A nanobody against an ArsR-type helix-turn-helix protein

The site poses a problem of mixed chemistry: leucines and a valine lie among glutamates and arginines, so a binder must cover greasy patches while accommodating charges of both signs. The target is an HTH ArsR-type domain-containing protein from Chloroflexota, and the sequence may be just one domain of it.

Target: MPYSTFPSQRSAAIAHALSHPVRVEIISLLGNTELTVGEITERLARPQANISQHLAILREVNLVEATRDGMSVSYRLSSSAVTTLLELLNQLAKQIPAEGFTRRGRGRRRGSGKGQGQGRRRQE

Starting nanobody: QVQLVESGGGLVQPGGRLRLSCAASGFTSSIALMQWYRQSPGTERELVAAIFILIGSTDYGDSVKGRFTISRDNAKTTVYLEMNSLKPEDTATYYCSANAGRERYWGRGTQVTVSS

In silico complex, binder last:
């Protein structure tokens, strides 16, 4: 393929879009199906504004497609390869030793402040 | 054909522990998300815990965070809810739900009662 430099920039943009837990949740929920914003919001139990912001980010890199269905907007994954990528990331996470990875990335002991770029609850 | 079967409910004293199970069977679509909800008489059903099956990511309601843990057995498509430090306020019917394809499925529920 003659586009080696384009694929590296494209790959980085896709990886960046996947770097947020809520966006990973949305992709996992969609799978091979199509859901409206309302359905995604209800099933993930997150504020609709938050879901809409993350969907916009995913749409910007074409990981999801939006279609108009009457008065509502439905979303689907642009390719089943997105699901395959998540499966591979999960496999990689299991293979790479977790030594040195601490709970501080879960948001509890981040030093002084909060709002460390993660918005929600948890941390895993 | 599709079934979600909860088990492990019962009566327990405050500060006690229980482990709920939800066994999924008969699904033809991949299950993307499994959740535990609970409902007390006179209240709305509330989300307790969630697990995304593919990635293993978990999430919890504020009232149970730190006390409850959701987990799964990939070999059997069963999810668990480990409930520690139980309080009378945790008394409810606990329901399992699964999101597969476009549909959401519900189990029949299992009763958890926390009292002295």
């Amino acid at each position: 393929m003659p586009y080696s430099t384009f694929p590296s920039q494209r790959s980085a943009a896709i990886a960046h879009a996947l770097s947020h837990p809520v966006r990973v949740e949305i992709i996992s929920l969609l799978g091979n199906t199509e859901l409206t914003v309302g359905e995604i919001t209800e099933r993930l139990a997150r504020p609709q504004a938050n879901i809409s912001q993350h969907l916009a980010i995913l749409r910007e890199v074409n990981l999801v497609e939006a279609t108009r269905d009457g008065m509502s907007v439905s979303y689907r994954l642009s390719s089943s390869a997105v699901t395959t990528l998540l499966e591979l990331l999960n496999q990689l996470a299991k293979q790479i030793p977790a030594e040195g990875f601490t709970r501080r990335g879960r948001g509890r002991r981040r030093g002084s402040g909060k709002g460390q770029g993660q918005g929600r609850r948890r941390q895993e | 054909q599709v079934q979600l079967v909860e088990s492990g409910g019962g009566l327990v004293q405050p500060g006690g522990r229980l482990r709920l199970s939800c066994a999924a069977s008969g699904f033809t679509s991949s299950i993307a998300l499994m959740q535990w909800y609970r409902q007390s008489p006179g209240t709305e059903r509330e989300l307790v815990a969630a697990i995304f099956i593919l990635i293993g990511s978990t999430d919890y309601g504020d009232s149970v965070k730190g006390r409850f843990t959701i987990s799964r057995d990939n070999a059997k498509t069963t999810v668990y809810l480990e409930m520690n430090s139980l309080k009378p306020e945790d008394t409810a019917t606990y329901y399992c739900s699964a999101n597969a394809g476009r549909e959401r499925y519900w189990g029949r529920g299992t009763q958890v009662t926390v009292s002295s």

The structures and binding effects here all come from a structure prediction model, so they are plausible guesses and not measurements. Residues are numbered sequentially along each chain, without an antibody numbering scheme. Every replacement is made in the binder, and each step is compared with the working design, the best one so far.

1. What does Ser57→Asp + Asn99→Trp do to the starting nanobody? The result is a better predicted binder and becomes the working design. In CDR3, Asn99 lay against the target's Leu29, whereas Trp99 rests on its Glu42 and Arg43, whose long side chains plausibly suit a broad ring. In CDR2, Ser57 had no steady contact, and Asp57 touches the target's Glu25 despite their like charges. The pose shifts, bringing the binder's Phe52 onto Leu29 and breaking its Gln35 hydrogen bond to the Arg43 backbone. Neither replacement can be credited alone.

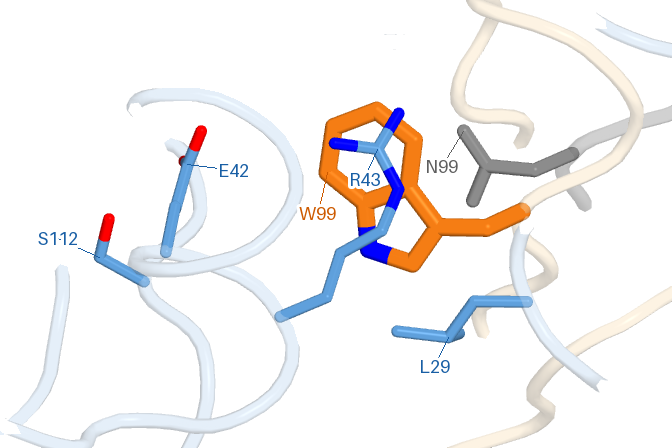
Asn99→Trp near the target's Leu29, Glu42 and Arg43, with the old side chain gray, the new one orange and target residues blue. Here and below, any dashes link polar atoms that lie close in one sampled model; a bond that most other predictions lack is treated as absent in the text.

2. How does Ile55→Val + Trp99→His + Arg104→Gln fare? The modelled interaction gets much weaker, and no reliable pose emerges. Ile55 in CDR2 covered the target's Val24, Glu25, Ser28 and Leu86, while Arg104 in CDR3 had no steady partner. Shrinking both Ile55 and Trp99 may leave too little surface buried.

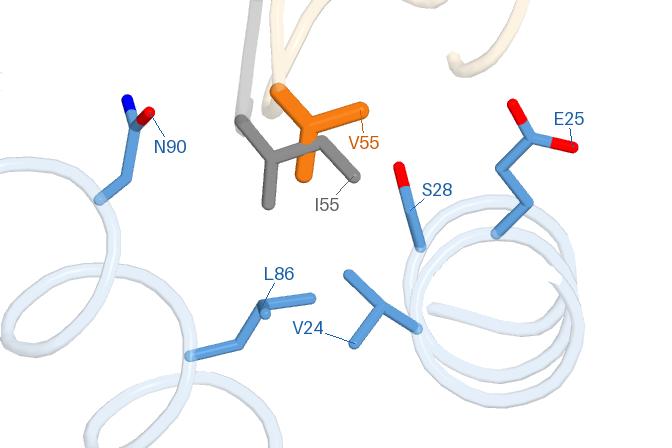
Ile55→Val near the target's Val24, Glu25, Ser28 and Leu86.

3. What follows from Ile55→Leu + Glu103→Lys? The predicted effect is negative. Leu55 leaves the target's Val24, Glu25 and Ser28, touching Leu86 and Asn90 in a shifted pose, and the binder's Leu54 loses its backbone hydrogen bond to Asn90. Position 103 in CDR3 makes no steady contact with either side chain, but its charge reversal could still matter.

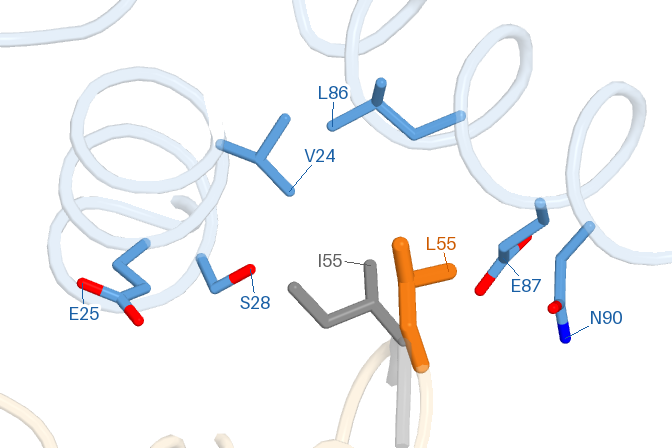
Ile55→Leu near the target's Val24, Glu25, Ser28, Leu86 and Asn90.

4. What about Ala32→Val + Trp99→His + Arg102→Leu? This is a far poorer predicted binder, which the model cannot place with confidence. Ala32 in CDR1 touched the target's Leu29. Arg102 in CDR3 formed salt bridges with the target's Glu39 and Asp69 and a hydrogen bond to its Glu34 backbone. A leucine side chain can do none of this, though the other two replacements may also contribute.

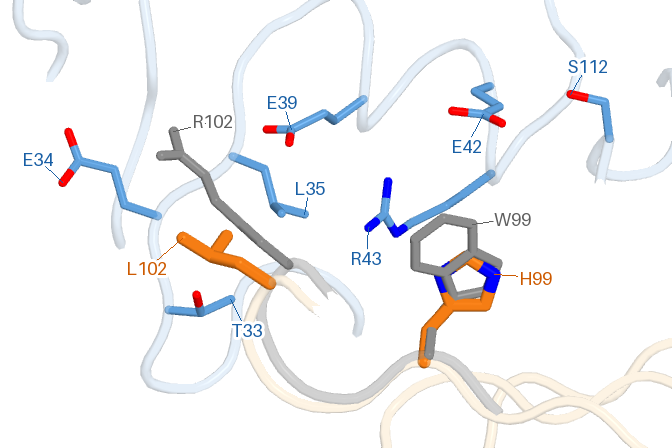
Arg102→Leu + Trp99→His, laid onto the earlier pose, near the target's Glu34, Glu39, Glu42 and Arg43.

5. What happens with Trp99→Asp alone? The modelled interaction gets weaker. Asp99 keeps contact with the target's Arg43 and forms a salt bridge to it, but no longer reaches Glu42. As the pose shifts, the binder's Phe52, Asp57 and Arg102 each lose a packing contact. The ring's coverage of both target side chains seems worth more than an exposed ion pair.

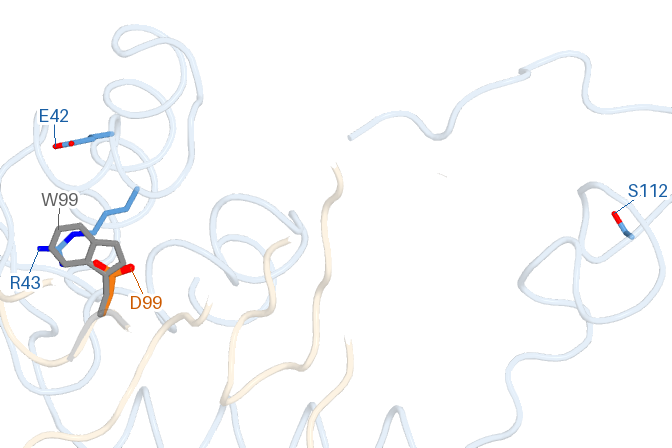
Trp99→Asp beside the target's Glu42 and Arg43.

6. Where does Gln35→Tyr + Ile55→Leu + Asp59→Asn lead? The predicted effect is positive, and this becomes the working design. Gln35 in CDR1 and Asp59 in CDR2 had no steady contacts. Tyr35 now hydrogen-bonds to the target's Arg43 backbone and lies against Arg43 and Ala45, while Asn59 meets its Arg46. Leu55 gives up the target's Leu86 but, unlike in step 3, keeps Val24, Glu25 and Ser28. The shifted pose pairs the binder's Arg104 with Glu42, although Phe52 leaves Leu29 and Leu54 leaves Glu87. The gain belongs to the three replacements together.

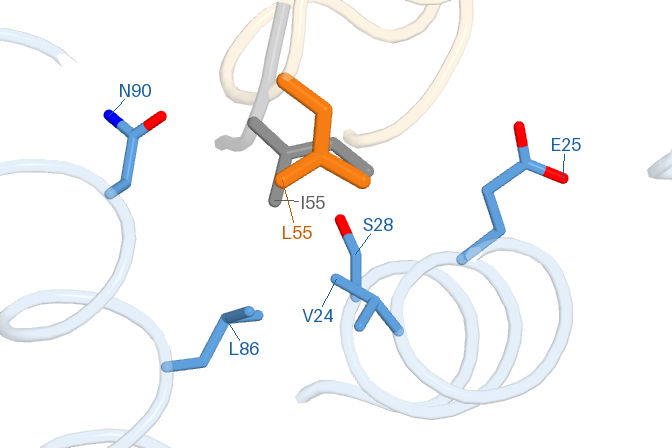
Ile55→Leu near the target's Val24, Glu25, Ser28 and Leu86.

7. How does the model respond to Tyr35→Leu + Arg102→Phe? The predicted effect is strongly negative, with no dependable pose. Leucine lacks the hydroxyl that Tyr35 can offer the target's Arg43 backbone, and phenylalanine has no charge for its Glu39 and Asp69. Two polar anchors go at once, and either loss could be responsible.

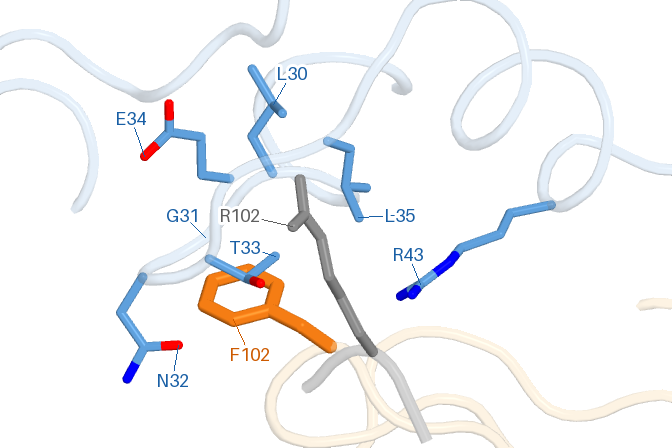
Arg102→Phe, laid onto the earlier pose, near the target's Thr33, Glu34, Leu35 and Arg43.

8. What comes of Phe52→Leu + Leu55→Pro in CDR2? The modelled interaction gets much weaker. Phe52 touched the target's Glu25 and Leu44, whereas Leu52 touches Glu25, Ser28 and Leu29. Pro55 retains only Val24, and the binder's Tyr35 stops packing against Arg43. The binder's Leu33 and Leu54 gain contacts, but not enough to compensate. Proline's short ring and constrained backbone may suit this loop badly, although the loss of the aromatic ring could matter too.

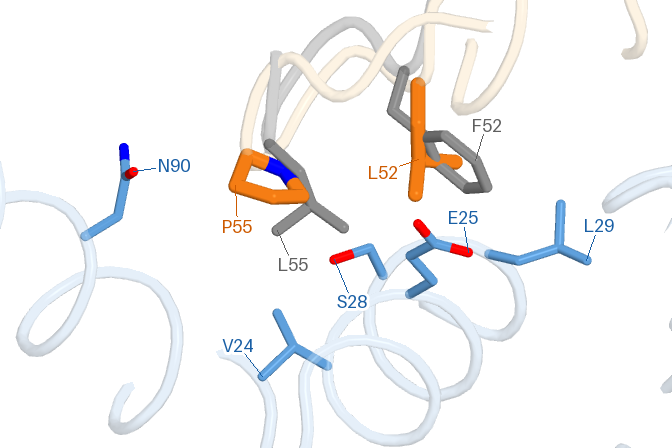
Phe52→Leu + Leu55→Pro, with the old binder laid onto the new pose, near the target's Val24, Glu25, Ser28 and Leu29.

9. What is the effect of Asp57→Tyr + Arg102→Leu? The variant is a far poorer predicted binder, and its placement is uncertain. Tyrosine removes the like-charge pairing of Asp57 with the target's Glu25, but adds bulk there. Any relief is probably outweighed by losing the salt bridges of Arg102.

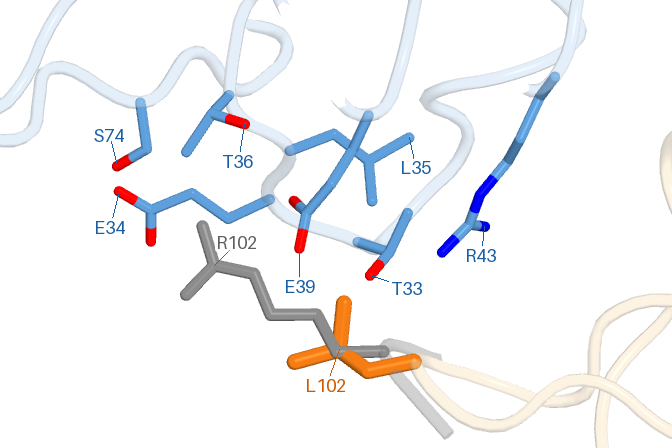
Arg102→Leu near the target's Glu34, Leu35, Glu39 and Arg43.

10. How does Leu55→Ser + Trp99→Gln compare? The predicted effect is strongly negative, and the model settles on no credible pose. Leu55 lay along the target's helix at Val24, Glu25 and Ser28, and Trp99 covered its Glu42 and Arg43. Smaller, polar side chains presumably give up packing at both patches.

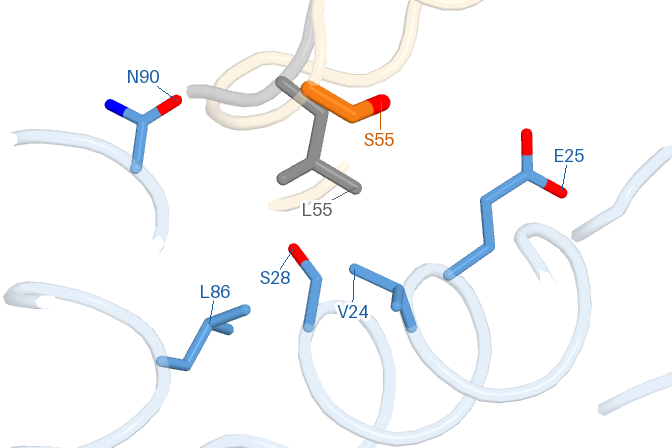
Leu55→Ser, laid onto the earlier pose, near the target's Val24, Glu25 and Ser28.

11. What does Ala50→Met do in CDR2? It gives a poorer predicted binder. Ala50 had no steady target contact, while Met50 reaches the target's Leu44, and no other contact is seen to change. The contacts do not explain the decline, and an added hydrophobic contact is evidently no guarantee of a gain.

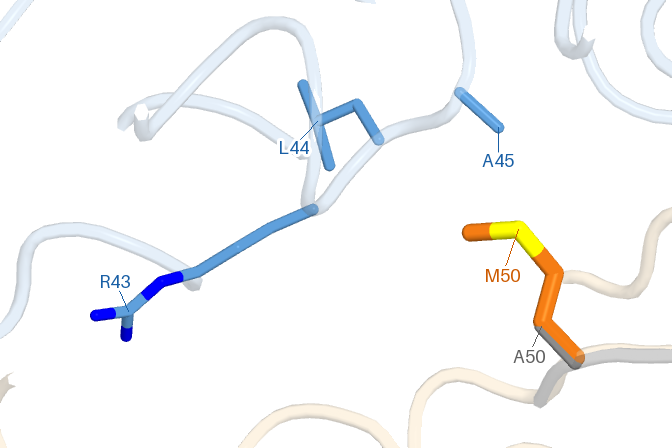
Ala50→Met, with the old binder laid onto the new pose, near the target's Arg43, Leu44 and Ala45.

12. And Leu55→Pro + Trp99→Asn? The modelled interaction gets much weaker, leaving no trustworthy pose. Position 99 returns to its starting residue, giving up the ring over the target's Glu42 and Arg43, while proline probably covers less of the helix around Val24. As in step 10, the two effects cannot be separated.

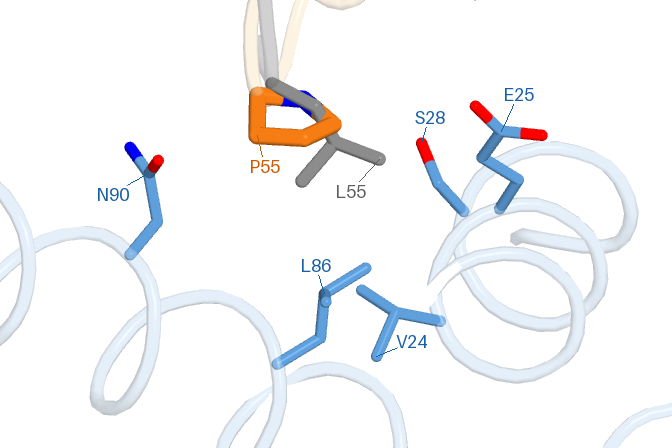
Leu55→Pro, laid onto the earlier pose, near the target's Val24, Glu25 and Ser28.

13. How does Trp99→Lys fare by itself? The predicted effect is strongly negative, and the binder can no longer be placed reliably. Lysine could in principle pair with the target's Glu42, but it also brings positive charge next to Arg43 and offers no flat face. Together with step 5, this suggests that neither charge substitutes for the ring.

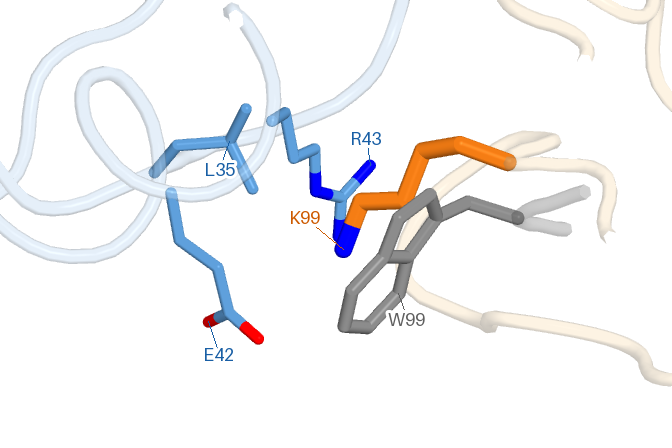
Trp99→Lys, laid onto the earlier pose, near the target's Leu35, Glu42 and Arg43.

14. What happens with Tyr35→His? The variant is a poorer predicted binder. His35 keeps both the backbone hydrogen bond and the packing with the target's Arg43, but loses Ala45. The binder's Ala32 also leaves the target's Leu29 as Leu33 moves onto it, and Trp99 loses Glu42. The hydrogen bond alone appears insufficient, and tyrosine's longer reach may help seat its neighbours.

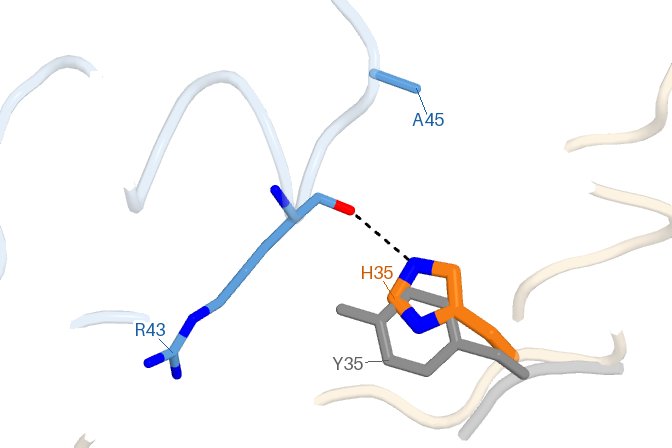
Tyr35→His beside the target's Arg43 and Ala45.

15. What does Trp99→Tyr + Gly101→Gln + Arg104→Gly do in CDR3? The modelled interaction gets much weaker, with no convincing pose. Gly101 hydrogen-bonded through its backbone to the target's Arg43, and a side chain here might disturb that geometry. Removing Arg104 forfeits a salt bridge with the target's Glu42. With these changes alongside it, tyrosine at 99 cannot be judged on its own.

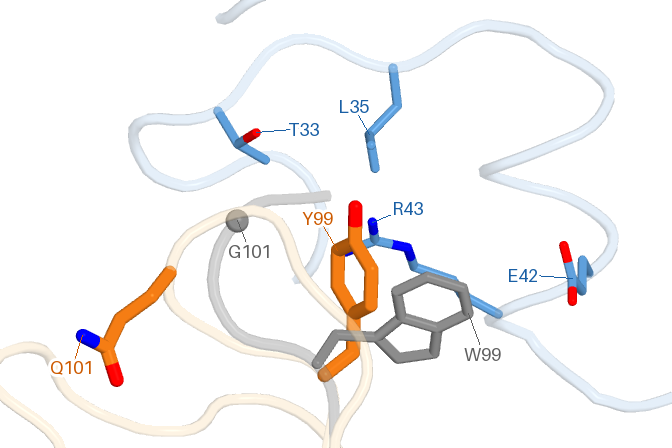
Trp99→Tyr + Gly101→Gln, laid onto the earlier pose, near the target's Leu35, Glu42 and Arg43.

16. What results from Asn59→Asp + Trp99→His + Arg102→Phe? This is a much poorer predicted binder, whose position remains unresolved. Asn59 touched the target's Arg46, with which Asp59 formed a salt bridge in the starting design. Any such benefit here seems unable to offset a smaller ring at 99 and the loss of charge at 102.

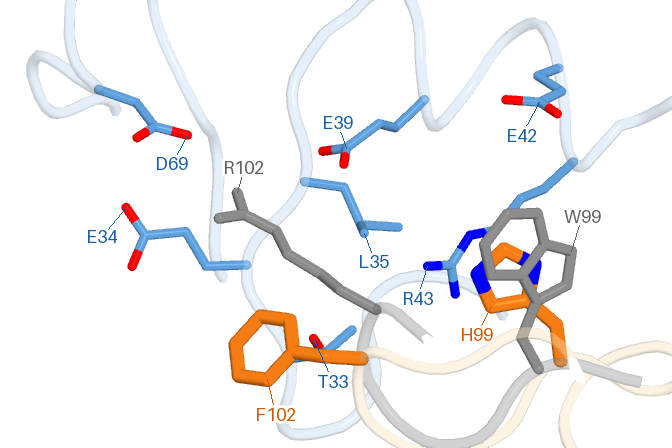
Arg102→Phe + Trp99→His, laid onto the earlier pose, near the target's Glu39, Glu42, Arg43 and Asp69.

17. What does Leu33→Met do in CDR1? The modelled interaction gets stronger, and the variant becomes the working design. Leu33 lay against the target's Arg43, whereas Met33 rests on its Leu29. The binder's Phe52 also regains Leu29, and Leu54 regains the target's Glu87. The flexible, unbranched methionine probably fits this hydrophobic spot in a way that lets CDR2 settle closer.

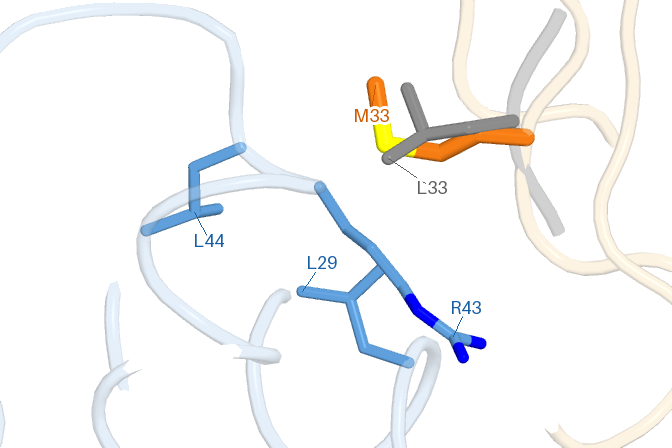
Leu33→Met near the target's Leu29, Arg43 and Leu44.

18. What happens with Arg102→Leu alone? The predicted effect is strongly negative. The salt bridges to the target's Glu39 and Asp69 and the hydrogen bond to its Glu34 backbone disappear, and Leu102 only grazes Thr33, Glu34, Leu35 and Arg43. A new contact between the binder's Met33 and the target's Leu44 does not make up for this. The acidic patch appears to need a long, positive hydrogen-bond donor, which may also explain much of steps 4, 7, 9 and 16.

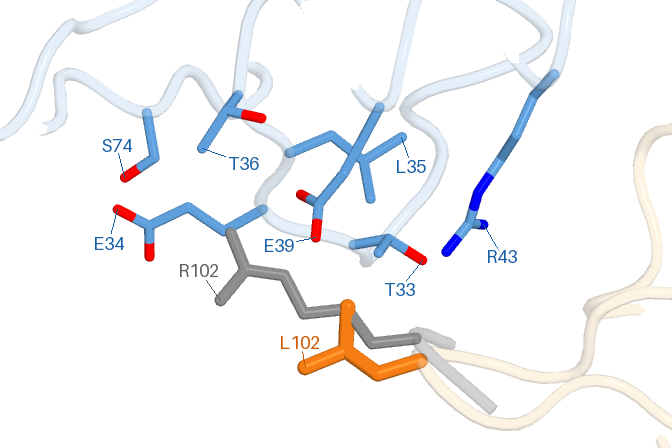
Arg102→Leu near the target's Thr33, Glu34, Leu35, Glu39 and Arg43.

The best design overall comes from step 17 and carries Leu33→Met + Gln35→Tyr + Ile55→Leu + Ser57→Asp + Asp59→Asn + Asn99→Trp. It is a far better predicted binder than the start, with a confidently modelled interface.

Final nanobody: QVQLVESGGGLVQPGGRLRLSCAASGFTSSIAMMYWYRQSPGTERELVAAIFILLGDTNYGDSVKGRFTISRDNAKTTVYLEMNSLKPEDTATYYCSAWAGRERYWGRGTQVTVSS

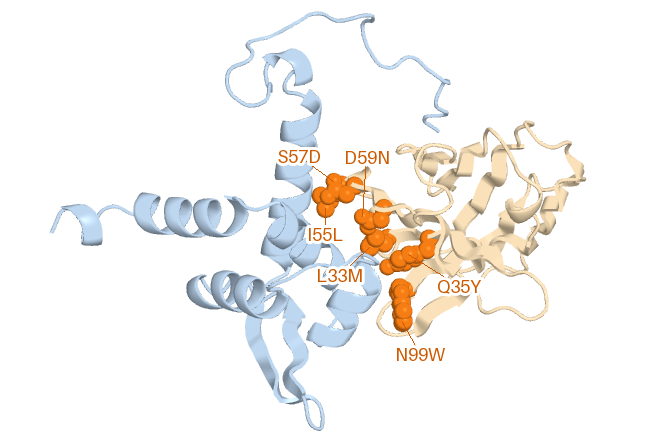
The whole final complex, with the target pale blue, the binder pale orange and the side chains that differ from the start shown as orange spheres.

What does this target want from a binder? The predictions favor arginine at 102 for the target's Glu39, Asp69 and Glu34 backbone, and tryptophan at 99 across its Glu42 and Arg43. They favor tyrosine at 35, which both hydrogen-bonds to the Arg43 backbone and reaches Ala45, and methionine at 33 against Leu29. Single replacements support each of these choices.

The other modelled contacts are less directly tested. The binder's Ala32, Phe52, Leu54 and Leu55 supply hydrophobic cover for the target's helices around Val24 to Leu29 and Leu86 to Asn90. Its Gly101 and Arg104 engage Arg43 and Glu42, and its Asn59 touches Arg46 and hydrogen-bonds to the Leu44 backbone. Asp57 remains near the target's like-charged Glu25 and has no demonstrated benefit of its own.

The predictions argue against a hydrophobic side chain at 102, a charged one at 99, histidine at 35 and methionine at 50. Valine, serine and proline at 55 also look unfavorable, though each is tried only alongside other replacements.